Redesigning a minibinder against a bacterial DUF5615 protein

The target is a bacterial DUF5615 domain-containing protein, or possibly one domain of it: MRFLANENFPLMSVRYLRSAGYDVAYGSEDAPGAEDSEVLTRAVREGRIILTFDRDYGELIYRLRMPSPVGVVYFRYFPATPEEPAEDLLRLLSIESISLEGSFTVVERTQLRQRPLP

The starting design is a 67-residue minibinder: SKKEKEIAKLDKQIDALMEESQEAAKKEGFNPYTNPADKAKKPGLFKKYETQKDSLEKQLDKIEAAQ

Backbone model:
């Protein structure tokens, strides 16, 4: 399972996920200043799940009908620590009934919502 | 359906609150996603947004628990 974190995703979360053995590409390292449409195109090309705090990916996929990546994980909260998003992702990955592939997943502090990608 | 329309309205309101609080943080010179400790510099600002967001999330929880 491969991820692409956009530039607002915390570096400490990227490191935490990499230490857990995941392949995480990081926009701040590879393509600083890249637009959301460029990040989306790369995620589709490379078969990566997007990790983001940006709401714009839903608009690009559902309204503007850009090709869907493997998945999108949209964290809709302000982290309490730079590691919290990674901790939440690892928790979601441990739940057999939850699949990030094929889904647009909205992560809140108290709940999770999923919508099928087109 | 009526349930789906209510969820969509609340999602839009939550997204607007997140945008407003992100812009307010930018005016104060910090990024609340990458530097979350900086939120302690303006606790009243973020408490306002967190309270409003919690209220909207509770409304979403009620809709999903109904029926």
């Amino acid at each position: 399972m491969r991820f692409l974190a956009n530039e607002n995703f915390p570096l400490m979360s990227v490191r935490y996920l990499r230490s857990a053995g995941y392949d995480v590409a990081y926009g701040s390292e590879d393509a600083p200043g890249a637009e959301d449409s460029e990040v989306l195109t790369r995620a589709v090309r490379e078969g990566r799940i997007i990790l983001t705090f940006d709401r714009d990916y839903g608009e690009l996929i559902y309204r503007l009908r850009m090709p869907s990546p493997v998945g999108v994980v949209y964290f809709r909260y302000f982290p309490a620590t730079p590691e919290e998003p990674a901790e939440d992702l690892l928790r979601l990955l441990s739940i057999e009934s939850i699949s990030l592939e094929g889904s647009f997943t909205v992560v809140e502090r108290t709940q999770l919502r999923q919508r099928p990608l087109p | 359906s009526k349930k789906e329309k209510e969820i969509a309205k609340l999602d839009k309101q939550i997204d607007a609150l997140m945008e407003e609080s992100q812009e307010a943080a930018k005016k104060e010179g910090f990024n609340p996603y990458t530097n979350p400790a900086d939120k302690a510099k303006k606790p009243g600002l973020f408490k306002k947004y967190e309270t409003q967001k919690d209220s909207l999330e509770k409304q979403l929880d009620k809709i999903e628990a109904a029926q």

The site centers on target residues R76, Y77 and F78, with N8, F53 and R55 forming one neighboring patch and E108, Q111 and R113 another. The binder's first helix pairs D11, D15 and E19 with target R76 and R55. The following loop and second helix reach target N8, F53 and F78 through P82, while the third helix runs past target E108 to R113.

The structures, and each mutation's effect on binding, come from computation rather than measurement. Every candidate is made from and compared with the working design, the best binder so far.

The first candidate, E19W+S21F+E57K, scores below the starting design. It yields no reliable bound structure, so only the old contacts can be read: binder E19 forms a salt bridge with target R55, S21 rests against target F78, and E57 lies beside target E108. Losing the salt bridge may contribute, but the mutations cannot be separated.

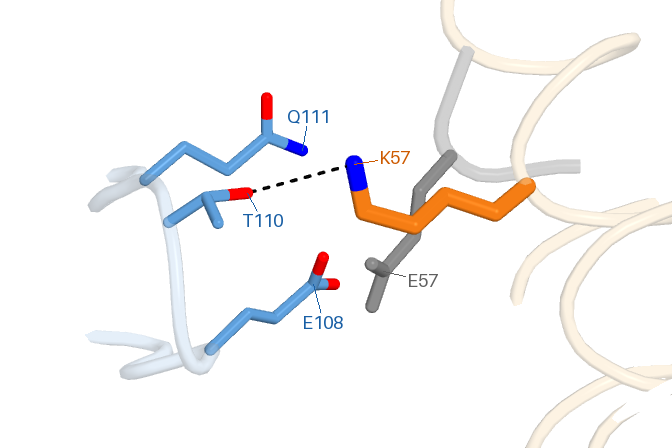
E57K near target E108, T110 and Q111, with the old side chain gray, the new one orange and target residues blue. Dashes in these pictures mark polar contacts in a single prediction; a bond that most other predictions lack is treated as absent in the text.

For A24I+D61E, the predicted effect is positive, and this becomes the working design. Position 24, in the first helix, makes no consistent target contact with either side chain. In the third helix, the longer E61 lies against target Q111, to which D61 donated or accepted a hydrogen bond, and binder K53 loses its salt bridge to target E108. Glutamate's reach or greater helix propensity may help, though neither mutation is tested alone.

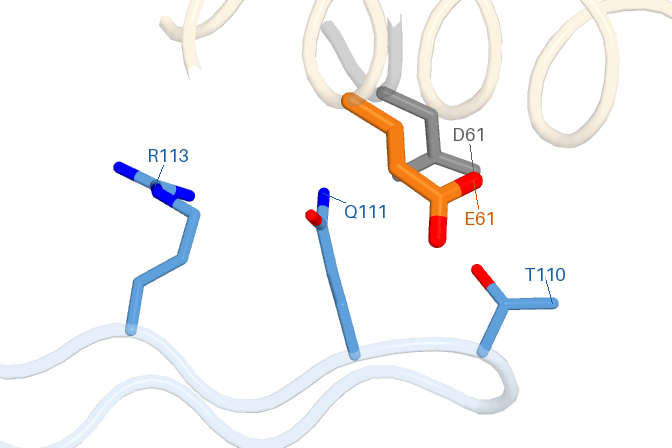
D61E beside target T110, Q111 and R113.

Q22S+L60N is expected to be a weaker binder and is dropped. Binder Q22 grazes target N8 and F78, and L60 leans on target R113. Shorter, polar replacements could withdraw that support or loosen their helices, but the candidate cannot be placed reliably on the target.

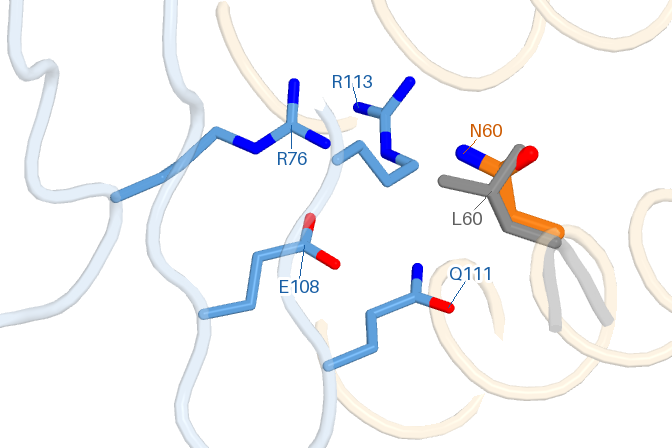
L60N with target R76, E108, Q111 and R113.

With S21M, computed binding goes up, and the mutation is kept. Both side chains touch target F78 from the first helix, but flexible, nonpolar methionine plausibly fits the ring better in this setting. Elsewhere, binder E57 gains a backbone hydrogen bond with target Q111, while K39 loses one to target P79.

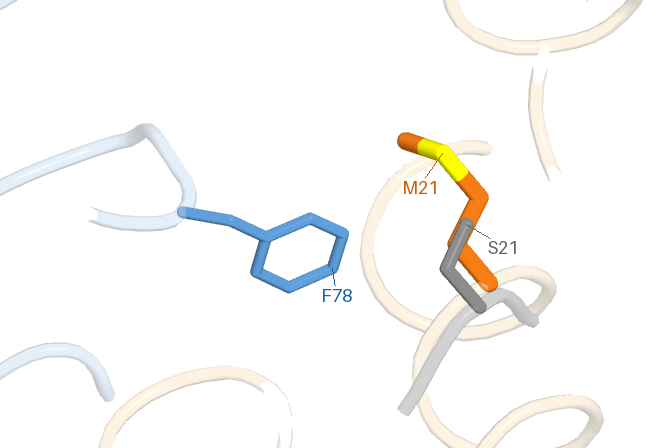
S21M against target F78.

Y33E+E50Q is computed to be strongly unfavorable. Loop residue 33 still meets target F53 and F78, but now puts a carboxylate where an aromatic ring lay, and shielding a charge from water is usually costly. That is a likely explanation, although binder position 50 also loses its light touch on target F78.

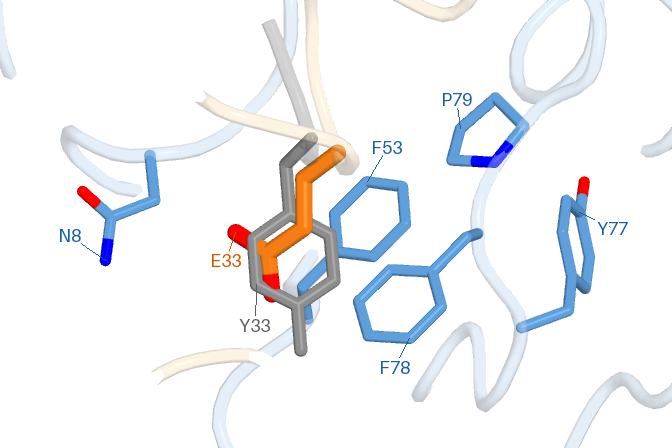
Y33E among target N8, F53, Y77, F78 and P79.

E57Q leaves computed binding about the same and is not adopted. The amide stays against target E108 without repelling it, and binder K53 regains its salt bridge to that residue. The backbone hydrogen bond to target Q111 disappears, however, so gains and losses may cancel.

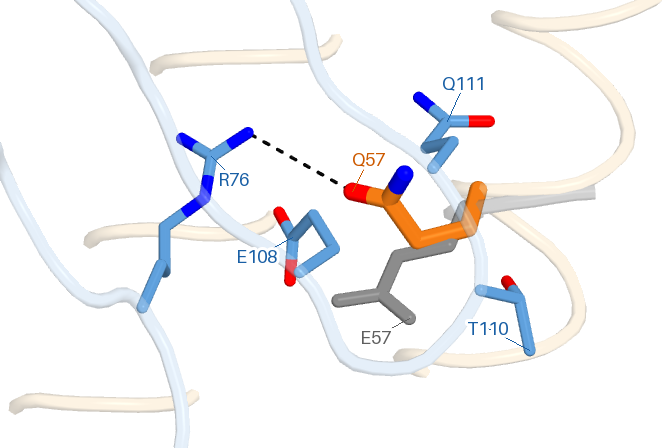
E57Q near target R76, E108, T110 and Q111.

Y33F+T34A+E57Q scores above the working design and replaces it. In the loop, F33 keeps target F53 and F78 and adds P79. Where T34 only brushed target N8 and P10, A34 settles against N8 and makes a hydrogen bond between the backbones. Binder Q57 hydrogen bonds to target Q111, Q22 gains a bond to the backbone of target F53, and binder Y49 meets target F78 as P32 and F46 leave it. Since E57Q alone is neutral, the loop pair probably matters, perhaps because trimmed side chains allow a closer fit.

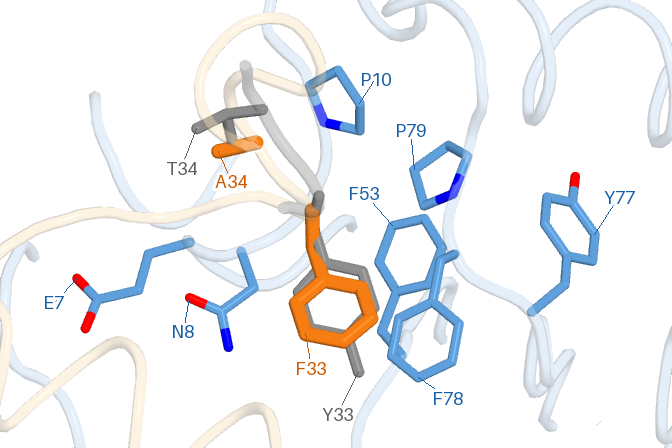
Y33F and T34A with target N8, P10, F53, F78 and P79.

I14L+M21S+F30L scores about level with the working design, which stands. Binder position 14 still touches target R76, position 21 still touches target F78, and loop position 30 remains without a regular partner. The hydrogen bond from Q57 to target Q111 is lost at no evident net cost.

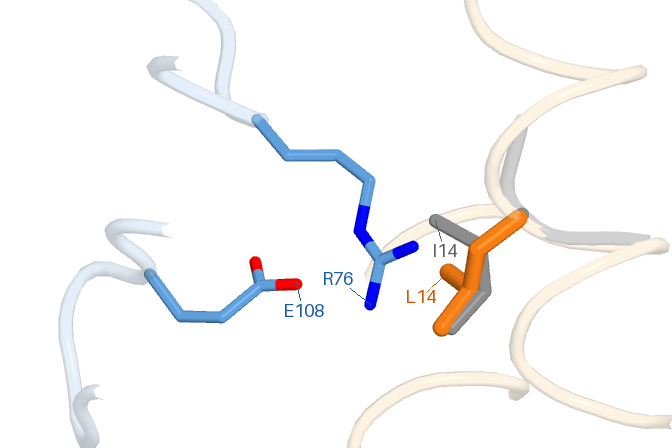
I14L beside target R76 and E108.

For I14L alone, the predicted effect is strongly negative. Leucine contacts target R76 from the first helix just as isoleucine does, and the only contact lost is between binder E61 and target Q111. This explains neither the size of the drop nor why the previous combination tolerates the mutation.

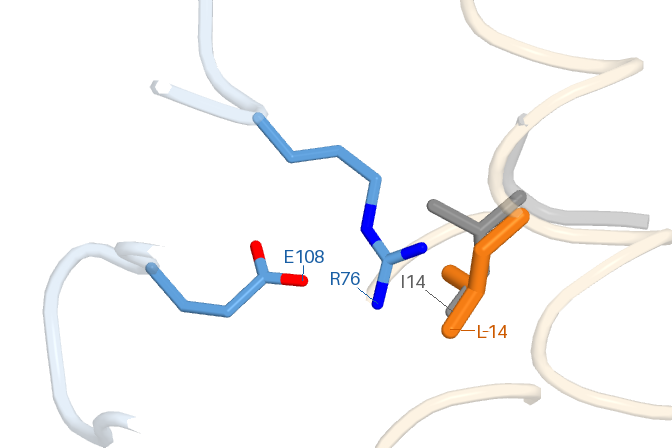
The single mutation I14L with target R76 and E108.

M21W+N31T is expected to be a much weaker binder. Tryptophan still reaches target F78, but T31 lacks the hydrogen bond that N31 makes to target N8, and binder A34 loses its hold on N8 too. The loop appears to have slipped from its anchor, whether through the loss of asparagine, the bulk of tryptophan, or both.

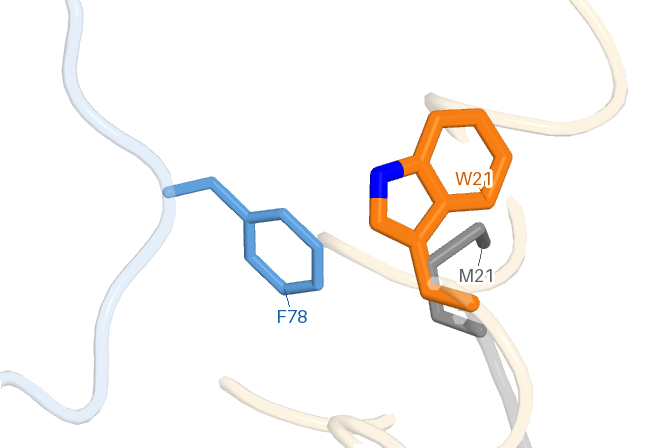
M21W against target F78.

With A34K+P36L, computed binding goes down sharply. K34 finds hydrogen bonds to target Y26, S28 and the E7 backbone, but gives up the backbone pairing with target N8. In the second helix, L36 retains target P79, T81 and P82 and loses A80. Binder Q22, Y49 and Q57 also shed contacts. Small alanine and rigid proline may maintain a shape worth more than the new bonds.

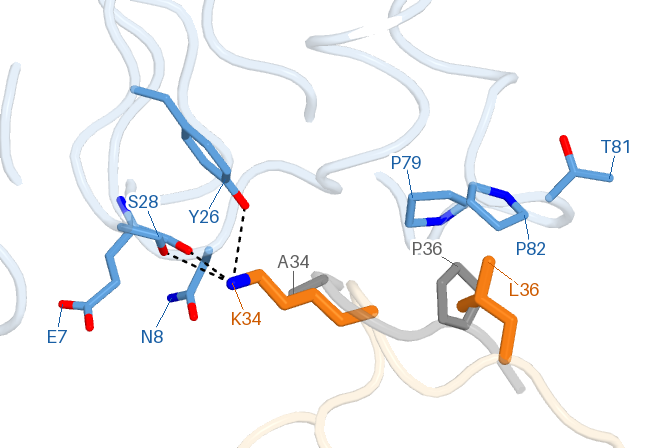
A34K and P36L with target E7, N8, Y26, S28, P79, T81 and P82.

D15K+K39V+Q57H scores far below the working design, and its bound arrangement is uncertain. Binder D15 normally hydrogen bonds to target Y74, forms a salt bridge with target R76 and touches target R55, so lysine would bring positive charge between arginines. The hydrogen bonds from K39 to the target P79 backbone and from Q57 to target Q111 are also at risk, and the blame may be shared.

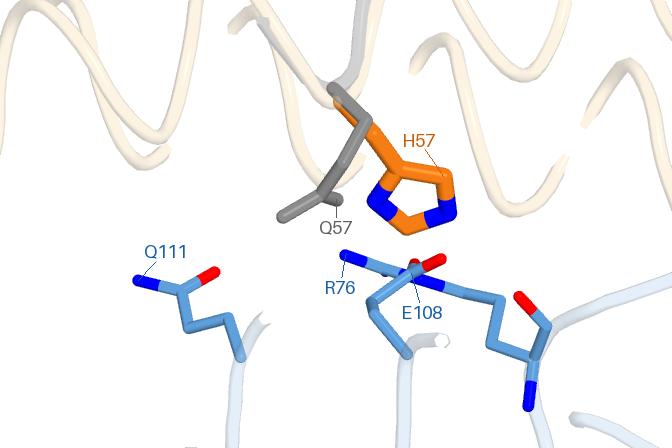
Q57H, overlaid on the earlier design's pose, near target R76, E108 and Q111.

F30L by itself is computed to be roughly neutral and is set aside. Neither side chain engages the target consistently. Binder Y49 leaves target F78 and Q57 loses its bond to target Q111, apparently with little consequence.

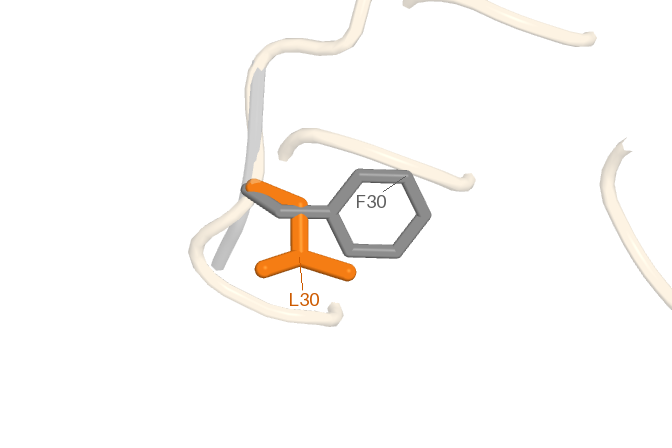
F30L, with no target residue near enough to draw.

The predicted effect of E61Y is large and negative. In the working design, E61 hydrogen bonds to target T110 and rests on Q111. Tyrosine touches target E108 and Q111, but the T110 bond is gone, as is the bond from binder Q57 to target Q111. This polar patch seems to suit a carboxylate better than a bulky ring.

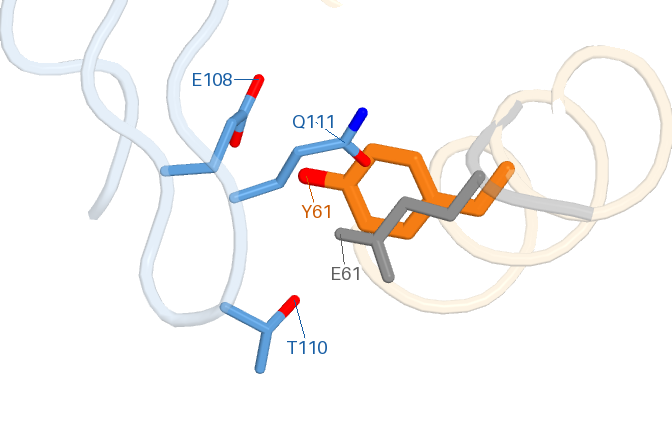
E61Y beside target E108, T110 and Q111.

M21S+F30L+K53L is computed to be favorable and becomes the working design. S21 stays against target F78, and L30 remains off the interface. In the third helix, L53 keeps lysine's contacts with target Y77 and F78 while giving up target R76 and the salt bridge to E108. Binder Q57 takes over those partners, hydrogen bonding to the R76 backbone and to E108. Binder P32 also returns to target F78, while M18 leaves target Y77 and F78. Leucine on the rings and glutamine on the polar groups may be a better division of labor, although K53L is not tested alone.

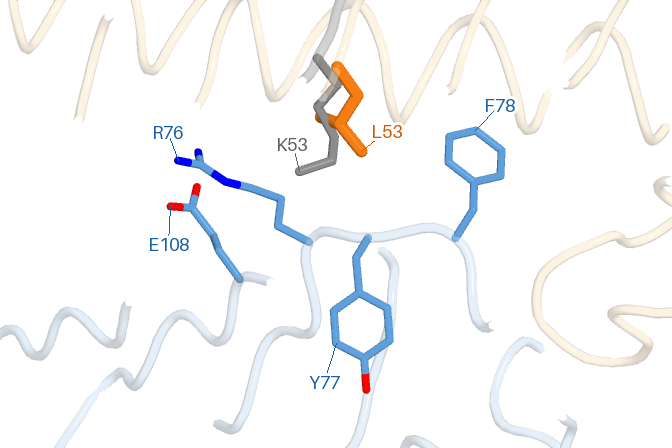
K53L with target R76, Y77, F78 and E108.

Q22I+Q57R is expected to be a far weaker binder and is discarded. Isoleucine cannot make the hydrogen bonds from Q22 to target D54 and the F53 backbone, and it only skims that surface. R57 keeps the bond to the target R76 backbone and forms a salt bridge with target E108, but binder L53 loses target Y77. The new charge pair apparently fails to repay the combined losses.

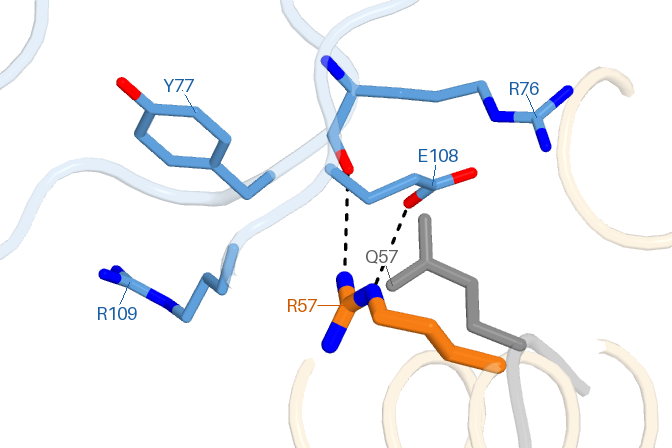
Q57R near target R76, Y77, E108 and R109.

The best design overall is therefore A24I+F30L+Y33F+T34A+K53L+E57Q+D61E, with position 21 back at serine. Its computed binding is far above that of the start, and its interface is predicted with confidence.

Its sequence is: SKKEKEIAKLDKQIDALMEESQEIAKKEGLNPFANPADKAKKPGLFKKYETQLDSLQKQLEKIEAAQ

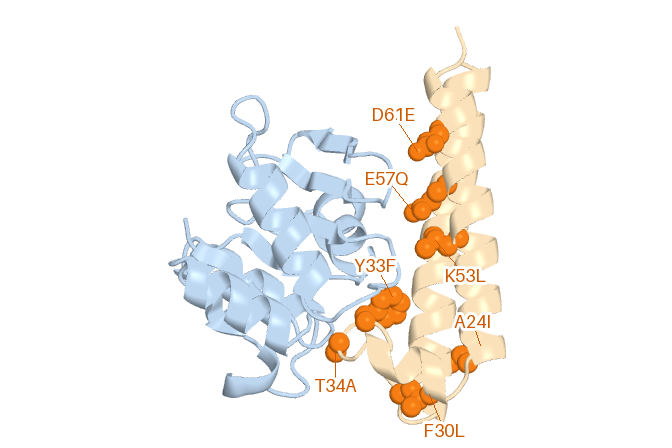
The final complex, with the target pale blue, the binder pale orange and side chains that differ from the start as orange spheres.

The predictions favor a binder that covers target F53, Y77 and F78 with nonpolar side chains, here P32, F33, Y49 and L53. Around them, acidic D11, D15, E19 and E64 face the target's arginines. Binder N31 and a small residue at 34 hold the loop on target N8, and P36 fits against target P79, T81 and P82. Polar side chains complete the rim: Q22 for target D54 and the F53 backbone, Q57 for target E108 and the R76 backbone, and E61 for target T110.

The predictions argue against tyrosine at binder position 61 and for keeping isoleucine at 14. Less directly, because these mutations come in combinations, they discourage a charge at 33, a positive residue at 15, large replacements at 34 and 36, and loss of the amides at 22 and 31. Position 30 accepts either phenylalanine or leucine, and position 21 takes serine or methionine depending on context, whereas aromatic residues there appear only in candidates predicted to bind more weakly.